Q: One arginine on a helix of this target catches my eye, because the starting binder seems to gather around it. The target is the DUF4194 domain-containing protein from Flammeovirga, and the binder is a 70-residue minibinder of three helices. Here are the two chains.
Target: MPRENYNKQIFEILSKGHFISSNSINSTQKKLYQYLEKEKEATQDYFDQIGFYLVEGKDCFYFSREEEKSTLKSKLERAMRWISILDFFKSYDESFGVGTQITPSEISSIIGVNQNLKNKLNLLKRITKKEKYDESVNELFEILKKEGFVEVIDDLSMTYKVLNSFSYLEELILSIDIEEPTTNEN
Starting binder: EMTLAEKLKKANQLFLEYVESDPDDEEAKDKYLDAAIDYYEAYKEKNGGEVGEDFLFYILKLGYSYLNSQ

The two are predicted to dock like this:
């Protein structure tokens, strides 16, 4: 495949703010990932010339997100949204993360008997805009899918797989683990 | 005048109030966001201005940690 065609496909994915992940079952993403591993520097130079900055994450590629001059409050609000979503999934399953395979119905089936999880899902109503719990859980998966953090691997069961791109969120938001910053306030 | 520890405690308390508020309560959200930023700015000033905006994500994480400990 000519380099020009690879660059077009890469751009169509990454310019929308999505990711190219090596653990995707999509054969196009796998092929593009393999190409990027070999041709990273040339591809970075190409996109840099047109104002896009290619970044290699943990087994994924993306364009550096140039935040417009958003207010600090806006940035914090967006980060709070993502942290709330991740907190919900981690509360369901502490091991939730890259490579996890899961269905929305597995989560929905226990909401009625898990008050902590119910409380967290209720907090997420600000984001999902869904009144019913099963619809709210489905919407969380659609949000993750739209942003490229999960993909459907079985349409019959509606099984989702967490992609390597999810590590971007973990590094940004949850991998600041946590020793509290010490200011030596004594 | 509030210490850094007191500012953080205030932000964490407002986070709990926000979590318990009506989903449409923008005032509760804004009170928390303002308190978190107030802590960040005070922390940054005490540390010579050498604190990036990524520290805000840490403040949010402290809020969730506080919530989970309740």
């Amino acid at each position: 495949m000519p380099r020009e065609n690879y660059n077009k496909q890469i751009f169509e994915i990454l310019s929308k703010g999505h990711f190219i992940s090596s653990n995707s079952i999509n054969s196009t993403q796998k092929k593009l990932y393999q190409y990027l591993e070999k041709e990273k520097e040339a591809t970075q130079d190409y996109f840099d010339q047109i104002g896009f900055y290619l970044v290699e994450g943990k087994d994924c590629f993306y364009f550096s997100r140039e935040e417009e001059k958003s207010t600090l409050k806006s940035k914090l609000e967006r980060a709070m949204r993502w942290i709330s979503i991740l907190d919900f999934f981690k509360s369901y399953d502490e091991s939730f993360g890259v490579g996890t395979q899961i269905t929305p119905s597995e989560i929905s089936s226990i909401i009625g008997v898990n008050q902590n999880l119910k409380n967290k899902l209720n907090l997420l109503k600000r984001i999902t805009k869904k009144e019913k719990y099963d619809e709210s859980v489905n919407e969380l998966f659609e949000i993750l899918k739209k942003e490229g953090f999960v993909e459907v691997i079985d349409d019959l069961s509606m099984t989702y797989k967490v992609l390597n791109s999810f590590s971007y969120l973990e590094e940004l938001i949850l991998s600041i683990d946590i020793e509290e910053p010490t200011t030596n306030e004594n | 005048e509030m210490t850094l520890a007191e500012k953080l405690k205030k932000a964490n308390q407002l986070f709990l109030e926000y979590v318990e508020s009506d989903p449409d309560d923008e005032e509760a959200k804004d009170k928390y966001l303002d308190a978190a930023i107030d802590y960040y700015e005070a922390y940054k000033e005490k540390n010579g201005g050498e604190v990036g905006e990524d520290f805000l994500f840490y403040i949010l994480k402290l809020g969730y940690s506080y919530l989970n400990s309740q």
Which arginine is it, and what else does the binder touch?

A: It is the target's R126. In the starting model, the binder's Y18 lies against it and hydrogen-bonds to it, and the backbone of S21, D22 and P23 in the following loop does so too. Helix 2 runs along the target's K73, L76, E77 and M80, with I37 and L33 on the greasy residues and D30 and D34 facing K73. Helix 3 covers L76, A79, M80 and I83. Nothing here is measured: the structures and the effects on binding are all computational predictions.

Q: The first trial combines F15M+I37E+K46R, one mutation on helix 1 and two on helix 2. Is binding to the target enhanced by this variant?

A: No, it is predicted to be greatly diminished, so the parent is still the starting design. I37 lies against the target's L72, K73 and L76, while F15 only grazes M80 and K46 only grazes E185. With all three changed, the model finds no dependable placement for the binder. A likely contributor is E37, which puts a charge where I37 met two leucines, but the trial doesn't separate the three.

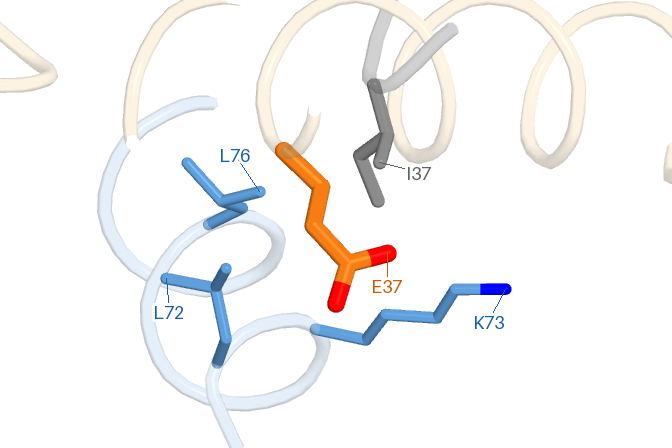
I37E beside the target's L72, K73 and L76, with the old side chain in gray, the new one in orange and the target in blue. Dashes in these pictures mark polar contacts in a single prediction; only those that persist from model to model count as bonds in the text.

Q: The next trial returns to the parent and makes K46R+F57I+L60V, the last two on helix 3. I was wondering whether you might tell me if this makes the binder a weaker one.

A: Not weaker; it is predicted to bind better, and all three mutations enter the parent. F57 sits on the target's A79 and L172; I57 sits on I173 and I176 instead. V60 keeps A79, M80 and I83 but gives up L76, which the binder's A36 now covers. R46 touches nothing steadily. D30 even loses its salt bridge with K73, so the contacts don't plainly account for the gain. Perhaps the smaller aliphatic side chains simply suit this greasy surface.

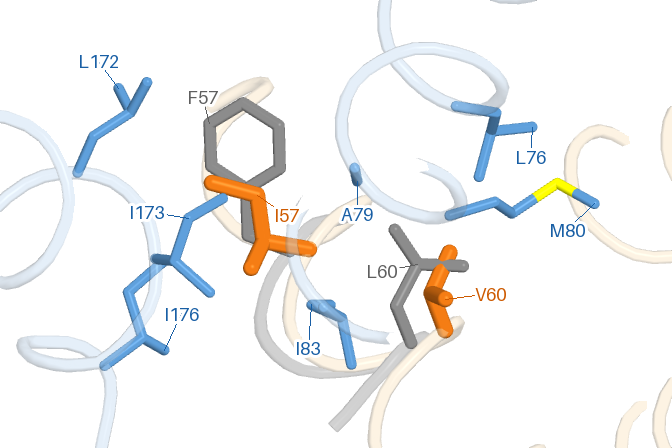
L60V and F57I near the target's L76, A79, M80, I83, L172, I173 and I176.

Q: True or false: L4H+R46T+E53W, spread over the three helices, would cost the binder some of its binding to the target.

A: True, some binding is predicted to be lost, and the parent is unchanged. E53 rests on the target's L72 and K75 and forms a salt bridge with K75. W53 still covers K75 and adds A79 and L172, but it has no charge to pair with the lysine, which may be part of the cost. A36 and I37 also come away from L76. H4 merely grazes T183, and position 46 has no steady contact before or after.

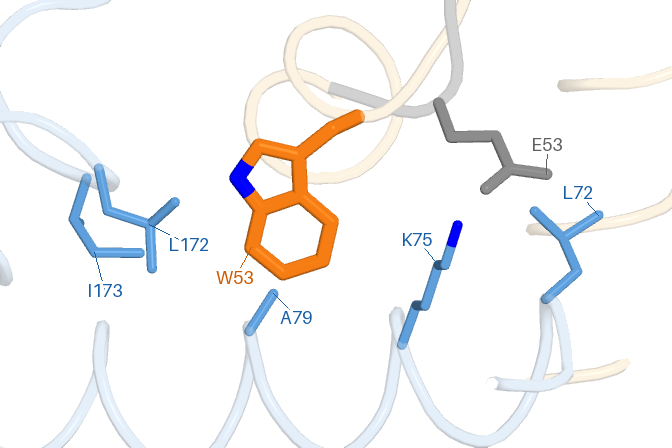
E53W near the target's L72, K75, A79, L172 and I173.

Q: My supervisor asked me to check this one, so I would be grateful for your help: with K9E+E41R+E45R+N68L, is the binder better than the running best?

A: Yes, it is predicted to be the better binder, and the four mutations join the parent. E41 only grazes the target's L72, whereas R41 pairs with E66 and its side chain hydrogen-bonds to the backbone of E67. R45 forms a salt bridge with D48, where E45 had no steady contact. Swapping negative for positive charge beside acidic residues is a plausible reason. Nearby, Y40 gains contact with E67 and D34 gains a salt bridge with K69. E9 and L68 make no steady contact, and none of the four is tested alone.

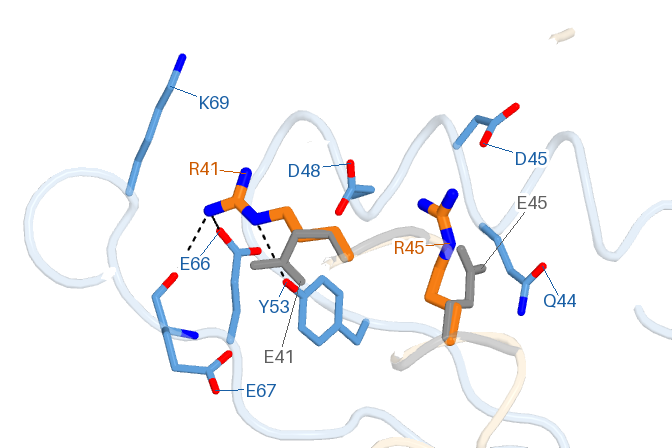
E41R and E45R near the target's Q44, D45, D48, Y53, E66, E67 and K69.

Q: Now V19D on helix 1, D22W in the loop after it and I37N on helix 2. Is binding enhanced by V19D+D22W+I37N?

A: No, the prediction is a large loss, and the parent stands. V19 has only slight contact with the target's L123 and R126, and D22 only slight contact with R126. I37 is the well-buried one, against L72, K73 and L76. The variant has no reliable modelled pose. Asparagine's polar side chain probably fits poorly between those leucines, though D19 and W22 could share the blame.

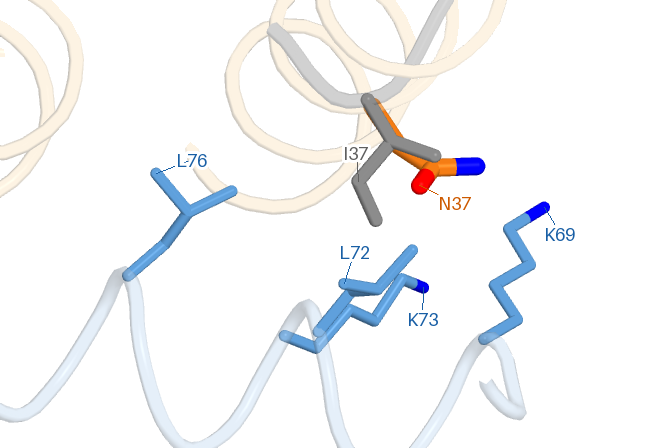
I37N near the target's K69, L72, K73 and L76.

Q: Does F15M+S21D+R45Y make this a weaker binder of the target? The mutations fall on helix 1, in the loop and on helix 2.

A: Yes, much weaker by prediction, so none of them is kept. The whole binder shifts on the target. R45 loses its salt bridge with D48, and the backbone hydrogen bond from position 21 to R126 disappears. Y18 also loses its hydrogen bonds to R126, and R41 its salt bridge with E66. M15 has no steady contact, where F15 grazed M80. Tyrosine can't replace arginine's charge near D48, but with the pose moving, no one mutation can be singled out.

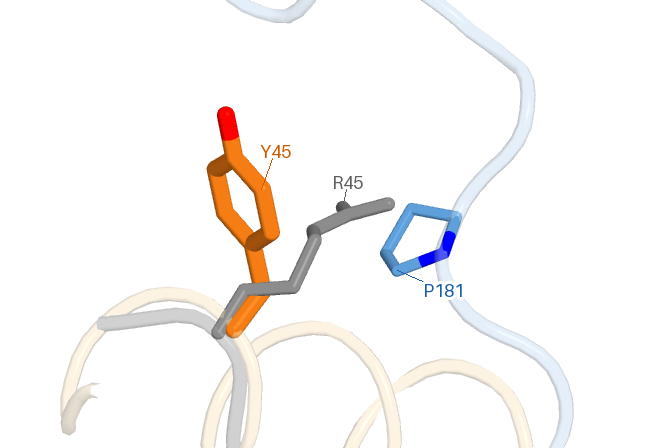
R45Y in the new pose, with the target's P181.

Q: Three lysines become greasy in K29F+K44F+K61L, two on helix 2 and one on helix 3. True or false: this would cost the binder some of its binding.

A: True, and the predicted loss is large; the parent keeps its lysines. K29 pairs with the target's E77, and K44 pairs with E67 while lying against Y53. K61 rests on I173 and I176, and its side chain hydrogen-bonds to their backbone. The variant yields no trustworthy placement. Losing three positive charges, two of them paired with glutamates, is a reasonable explanation, but the trial can't say which lysine matters most.

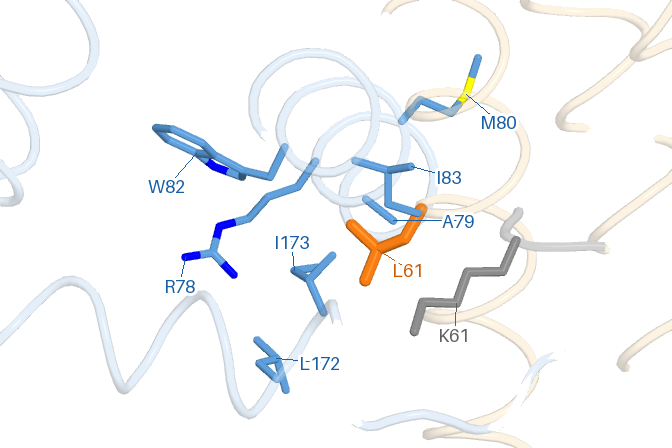
K61L near the target's R78, A79, M80, W82, I83, L172 and I173.

Q: A single mutation this time: N47Y, near the end of helix 2. Is it a better binder than the running best?

A: No, the two are predicted to be on par, and the parent remains. N47 has no steady contact, while Y47 lies against the target's T182. G49 gains a backbone hydrogen bond with E56, but Y18 loses its hydrogen bond to R126. These gains and losses may roughly cancel.

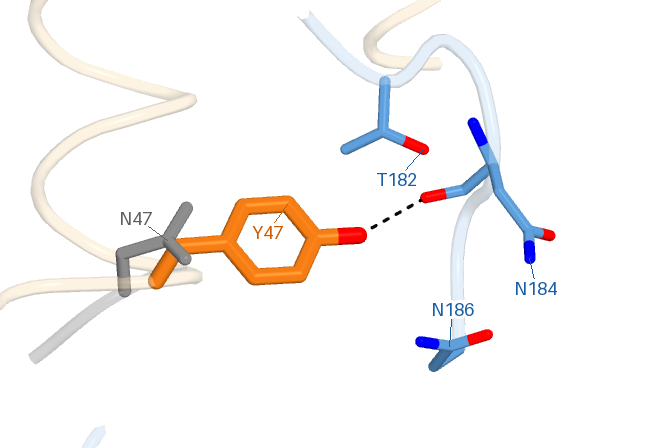
N47Y in the new pose, with the target's T182, N184 and N186.

Q: Another single mutation, K44E on helix 2. Is binding to the target enhanced?

A: No, it is predicted to be diminished, and K44 stays in the parent. K44 lies against the target's Y53 and forms a salt bridge with E67; E44 has no steady contact. Y40 also lets go of E67, and D34 loses its salt bridge with K69. Two negative charges would repel, which probably explains the loss. Here the effect belongs to one mutation.

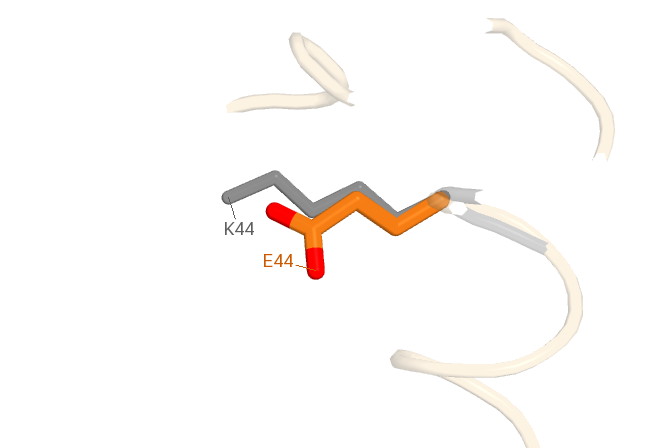
K44E in the new pose, where no target residue is close enough to be drawn.

Q: What about Y32L+D34I+I37V, all on helix 2? Would they make this a weaker binder of the target?

A: Yes, far weaker by prediction, so the parent is untouched. Y32 lies against the target's M80, D34 forms salt bridges with K69 and K73, and I37 covers L72, K73 and L76. The model can't place the variant with any assurance. I34 can't pair with the two lysines, which may well matter, but the three mutations aren't separated.

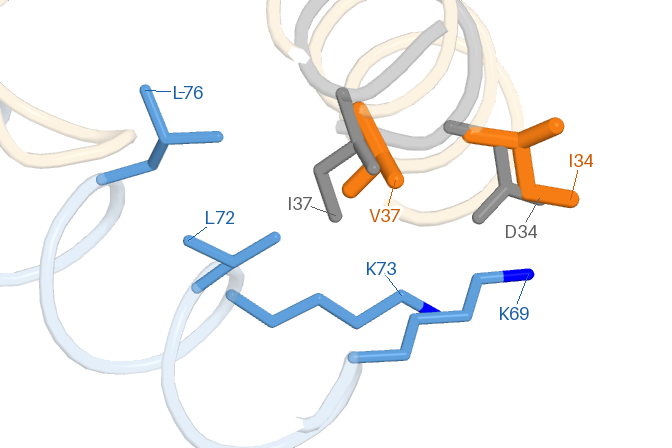
I37V and D34I near the target's K69, L72, K73 and L76.

Q: True or false: V19T+D22G+I57L+K61M would cost the binder some of its binding. That is one mutation on helix 1, one in the loop and two on helix 3.

A: True, a large loss is predicted, and the parent carries on. L57 and M61 both still cover greasy target residues, including I83 and L172. However, methionine can't make the hydrogen bonds K61 makes to the backbone of I173 and I176, a possible part of the loss. At the other end, T19 and G22 have no steady contact, and Y18 loses everything it had with R126. Which mutation does the most harm is unknown.

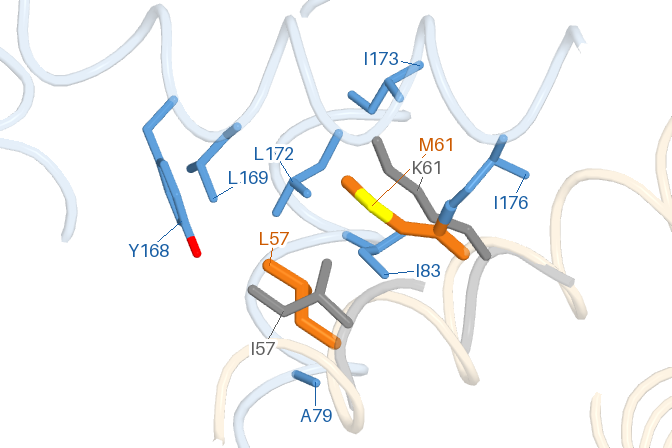
K61M and I57L near the target's A79, I83, Y168, L169, L172, I173 and I176.

Q: Then P23W+G49S+K61N, two loop mutations and one on helix 3. Is this version better than the running best?

A: No, it is predicted to be a much poorer binder, and the parent holds. W23 actually gains contacts: it lies on the target's L123 and R126 and hydrogen-bonds to the backbone of L123. F15 settles on M80 as well, and S49 just grazes V55 and E56. Against that, Y18 loses its hold on R126, and N61 reaches only I83, without K61's hydrogen bonds to I173 and I176. Asparagine's shorter, uncharged side chain may be a poor substitute, but the blame can't be divided.

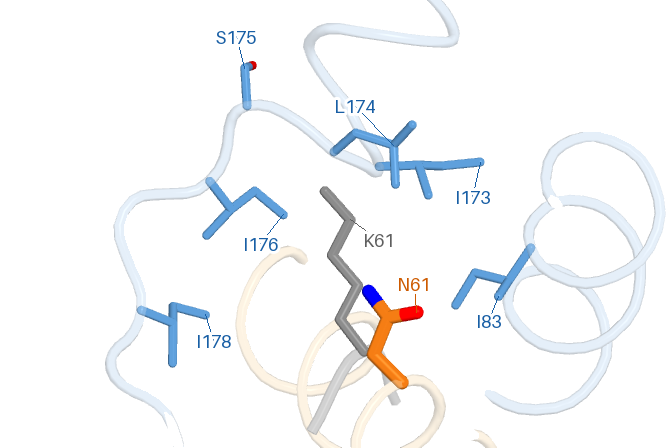
K61N near the target's I83, I173, L174, S175, I176 and I178.

Q: Back to helix 1 with V19Y alone. Is binding to the target enhanced?

A: Yes, the prediction is better binding, and Y19 enters the parent. V19 only grazes the target's L123 and R126. Y19 lies firmly against both and against M80, and its backbone hydrogen-bonds to R126. F15 now rests on M80, V60 on L76, and Y64 hydrogen-bonds to D87. The larger aromatic side chain probably covers this patch better, and as a lone mutation it can take the credit.

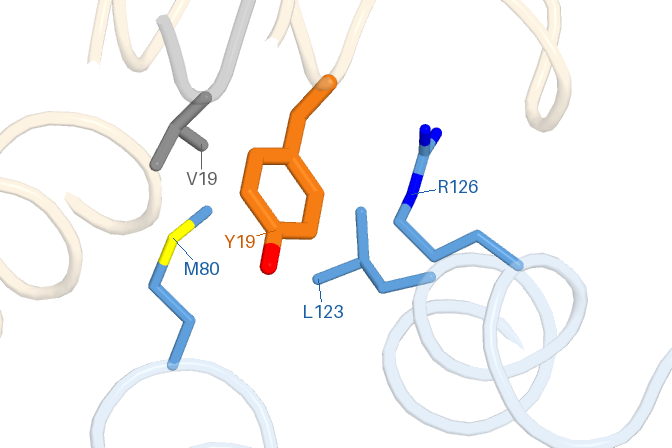
V19Y near the target's M80, L123 and R126.

Q: I57F on helix 3 puts back the starting residue. Does it make this a weaker binder?

A: Not weaker, just equivalent by prediction, so the parent keeps I57. I57 sits on the target's L172 and I173. F57 covers those two and adds A79 and I83. Both side chains are greasy, which may be why either serves; the extra contacts bring no predicted gain.

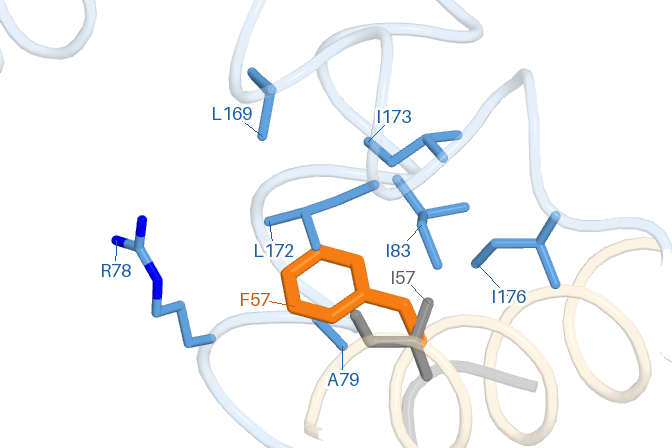
I57F near the target's R78, A79, I83, L169, L172, I173 and I176.

Q: The same mutation returns in company, as D54P+I57F+L62R, all on helix 3. True or false: it would cost the binder some binding.

A: False; binding is predicted to be retained, though not improved, and the parent stays. P54 lies against the target's L172, where D54 only grazed I176, and F57 again covers A79, I83, L172 and I173. R62 has no steady contact. E53 trades K75 for a salt bridge with R78, while Y19 leaves L123 and V60 leaves L76. The contacts are reshuffled, with no clear net effect.

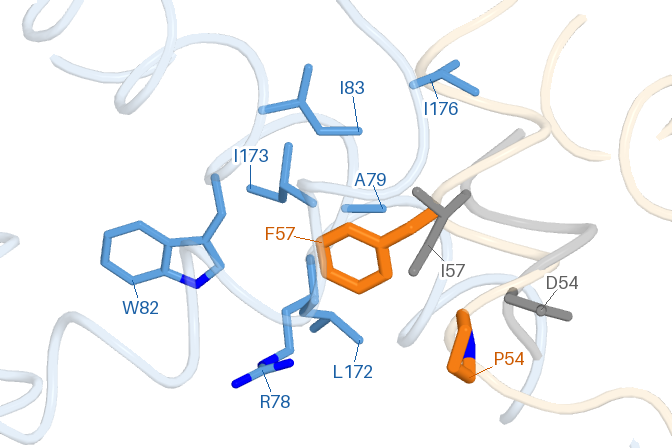
I57F and D54P near the target's R78, A79, W82, I83, L172, I173 and I176.

Q: Last, I37V+N47S on helix 2 and K61R on helix 3. Is this a better binder than the running best?

A: No, they are predicted to be on par, and the parent is kept. V37 holds on to the target's L72 but not K69, K73 or L76. R61 still rests on I83 and hydrogen-bonds to the backbone of I173, though no longer to that of I176. S47, like N47, has no steady contact. Keeping a greasy residue at 37 and a positive one at 61 may be what preserves binding.

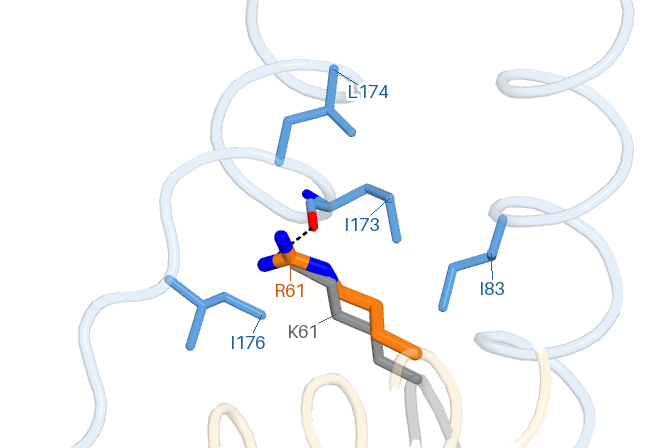
K61R near the target's I83, I173, L174 and I176.

Q: So which design comes out best overall?

A: The parent set by V19Y. It carries K9E, V19Y, E41R, E45R, K46R, F57I, L60V and N68L, and is predicted to bind far better than the starting design.
Best design: EMTLAEKLEKANQLFLEYYESDPDDEEAKDKYLDAAIDYYRAYKRRNGGEVGEDFLIYIVKLGYSYLLSQ

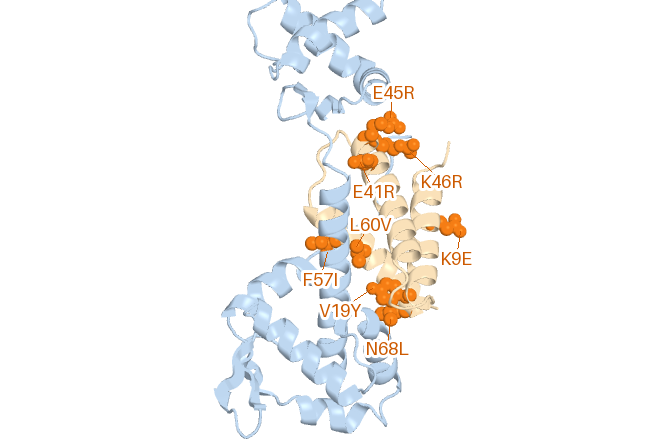
The whole complex, with the target in pale blue, the binder in pale orange and the side chains that differ from the start as orange spheres.

Q: What, then, does this target want from a binder?

A: The predictions favor three things. Around the target's M80, L123 and R126, they favor a broad aromatic side chain at position 19, the clearest single gain. Y18 shares that patch, and it loses its hold on R126 in several of the poor variants.

Along helix 2, charges should oppose the target's. K44 suits E67, and reversing it is predicted to hurt on its own. R41 and R45 suit E66 and D48, though their gain came in a group. D34 faces K69 and K73, and K29 faces E77; removing either charge appears only in failed combinations. Between them, position 37 wants a greasy side chain for L72 and L76: the variants with glutamate or asparagine there fare badly, while valine is tolerated in one combination and not in another.

On helix 3, positions 57 and 60 want greasy side chains against A79, M80, I83, L172 and I173. Isoleucine and phenylalanine look interchangeable at 57. At 61, a long, positive side chain that can hydrogen-bond to the backbone near I173 seems safest: arginine holds up, while leucine, methionine and asparagine appear only in variants that fail, always with other mutations.

What to avoid is a polar or charged residue facing the leucines, a negative charge facing E67, and the assumption that more contacts mean better binding. W23 and F57 both add contacts without any predicted gain.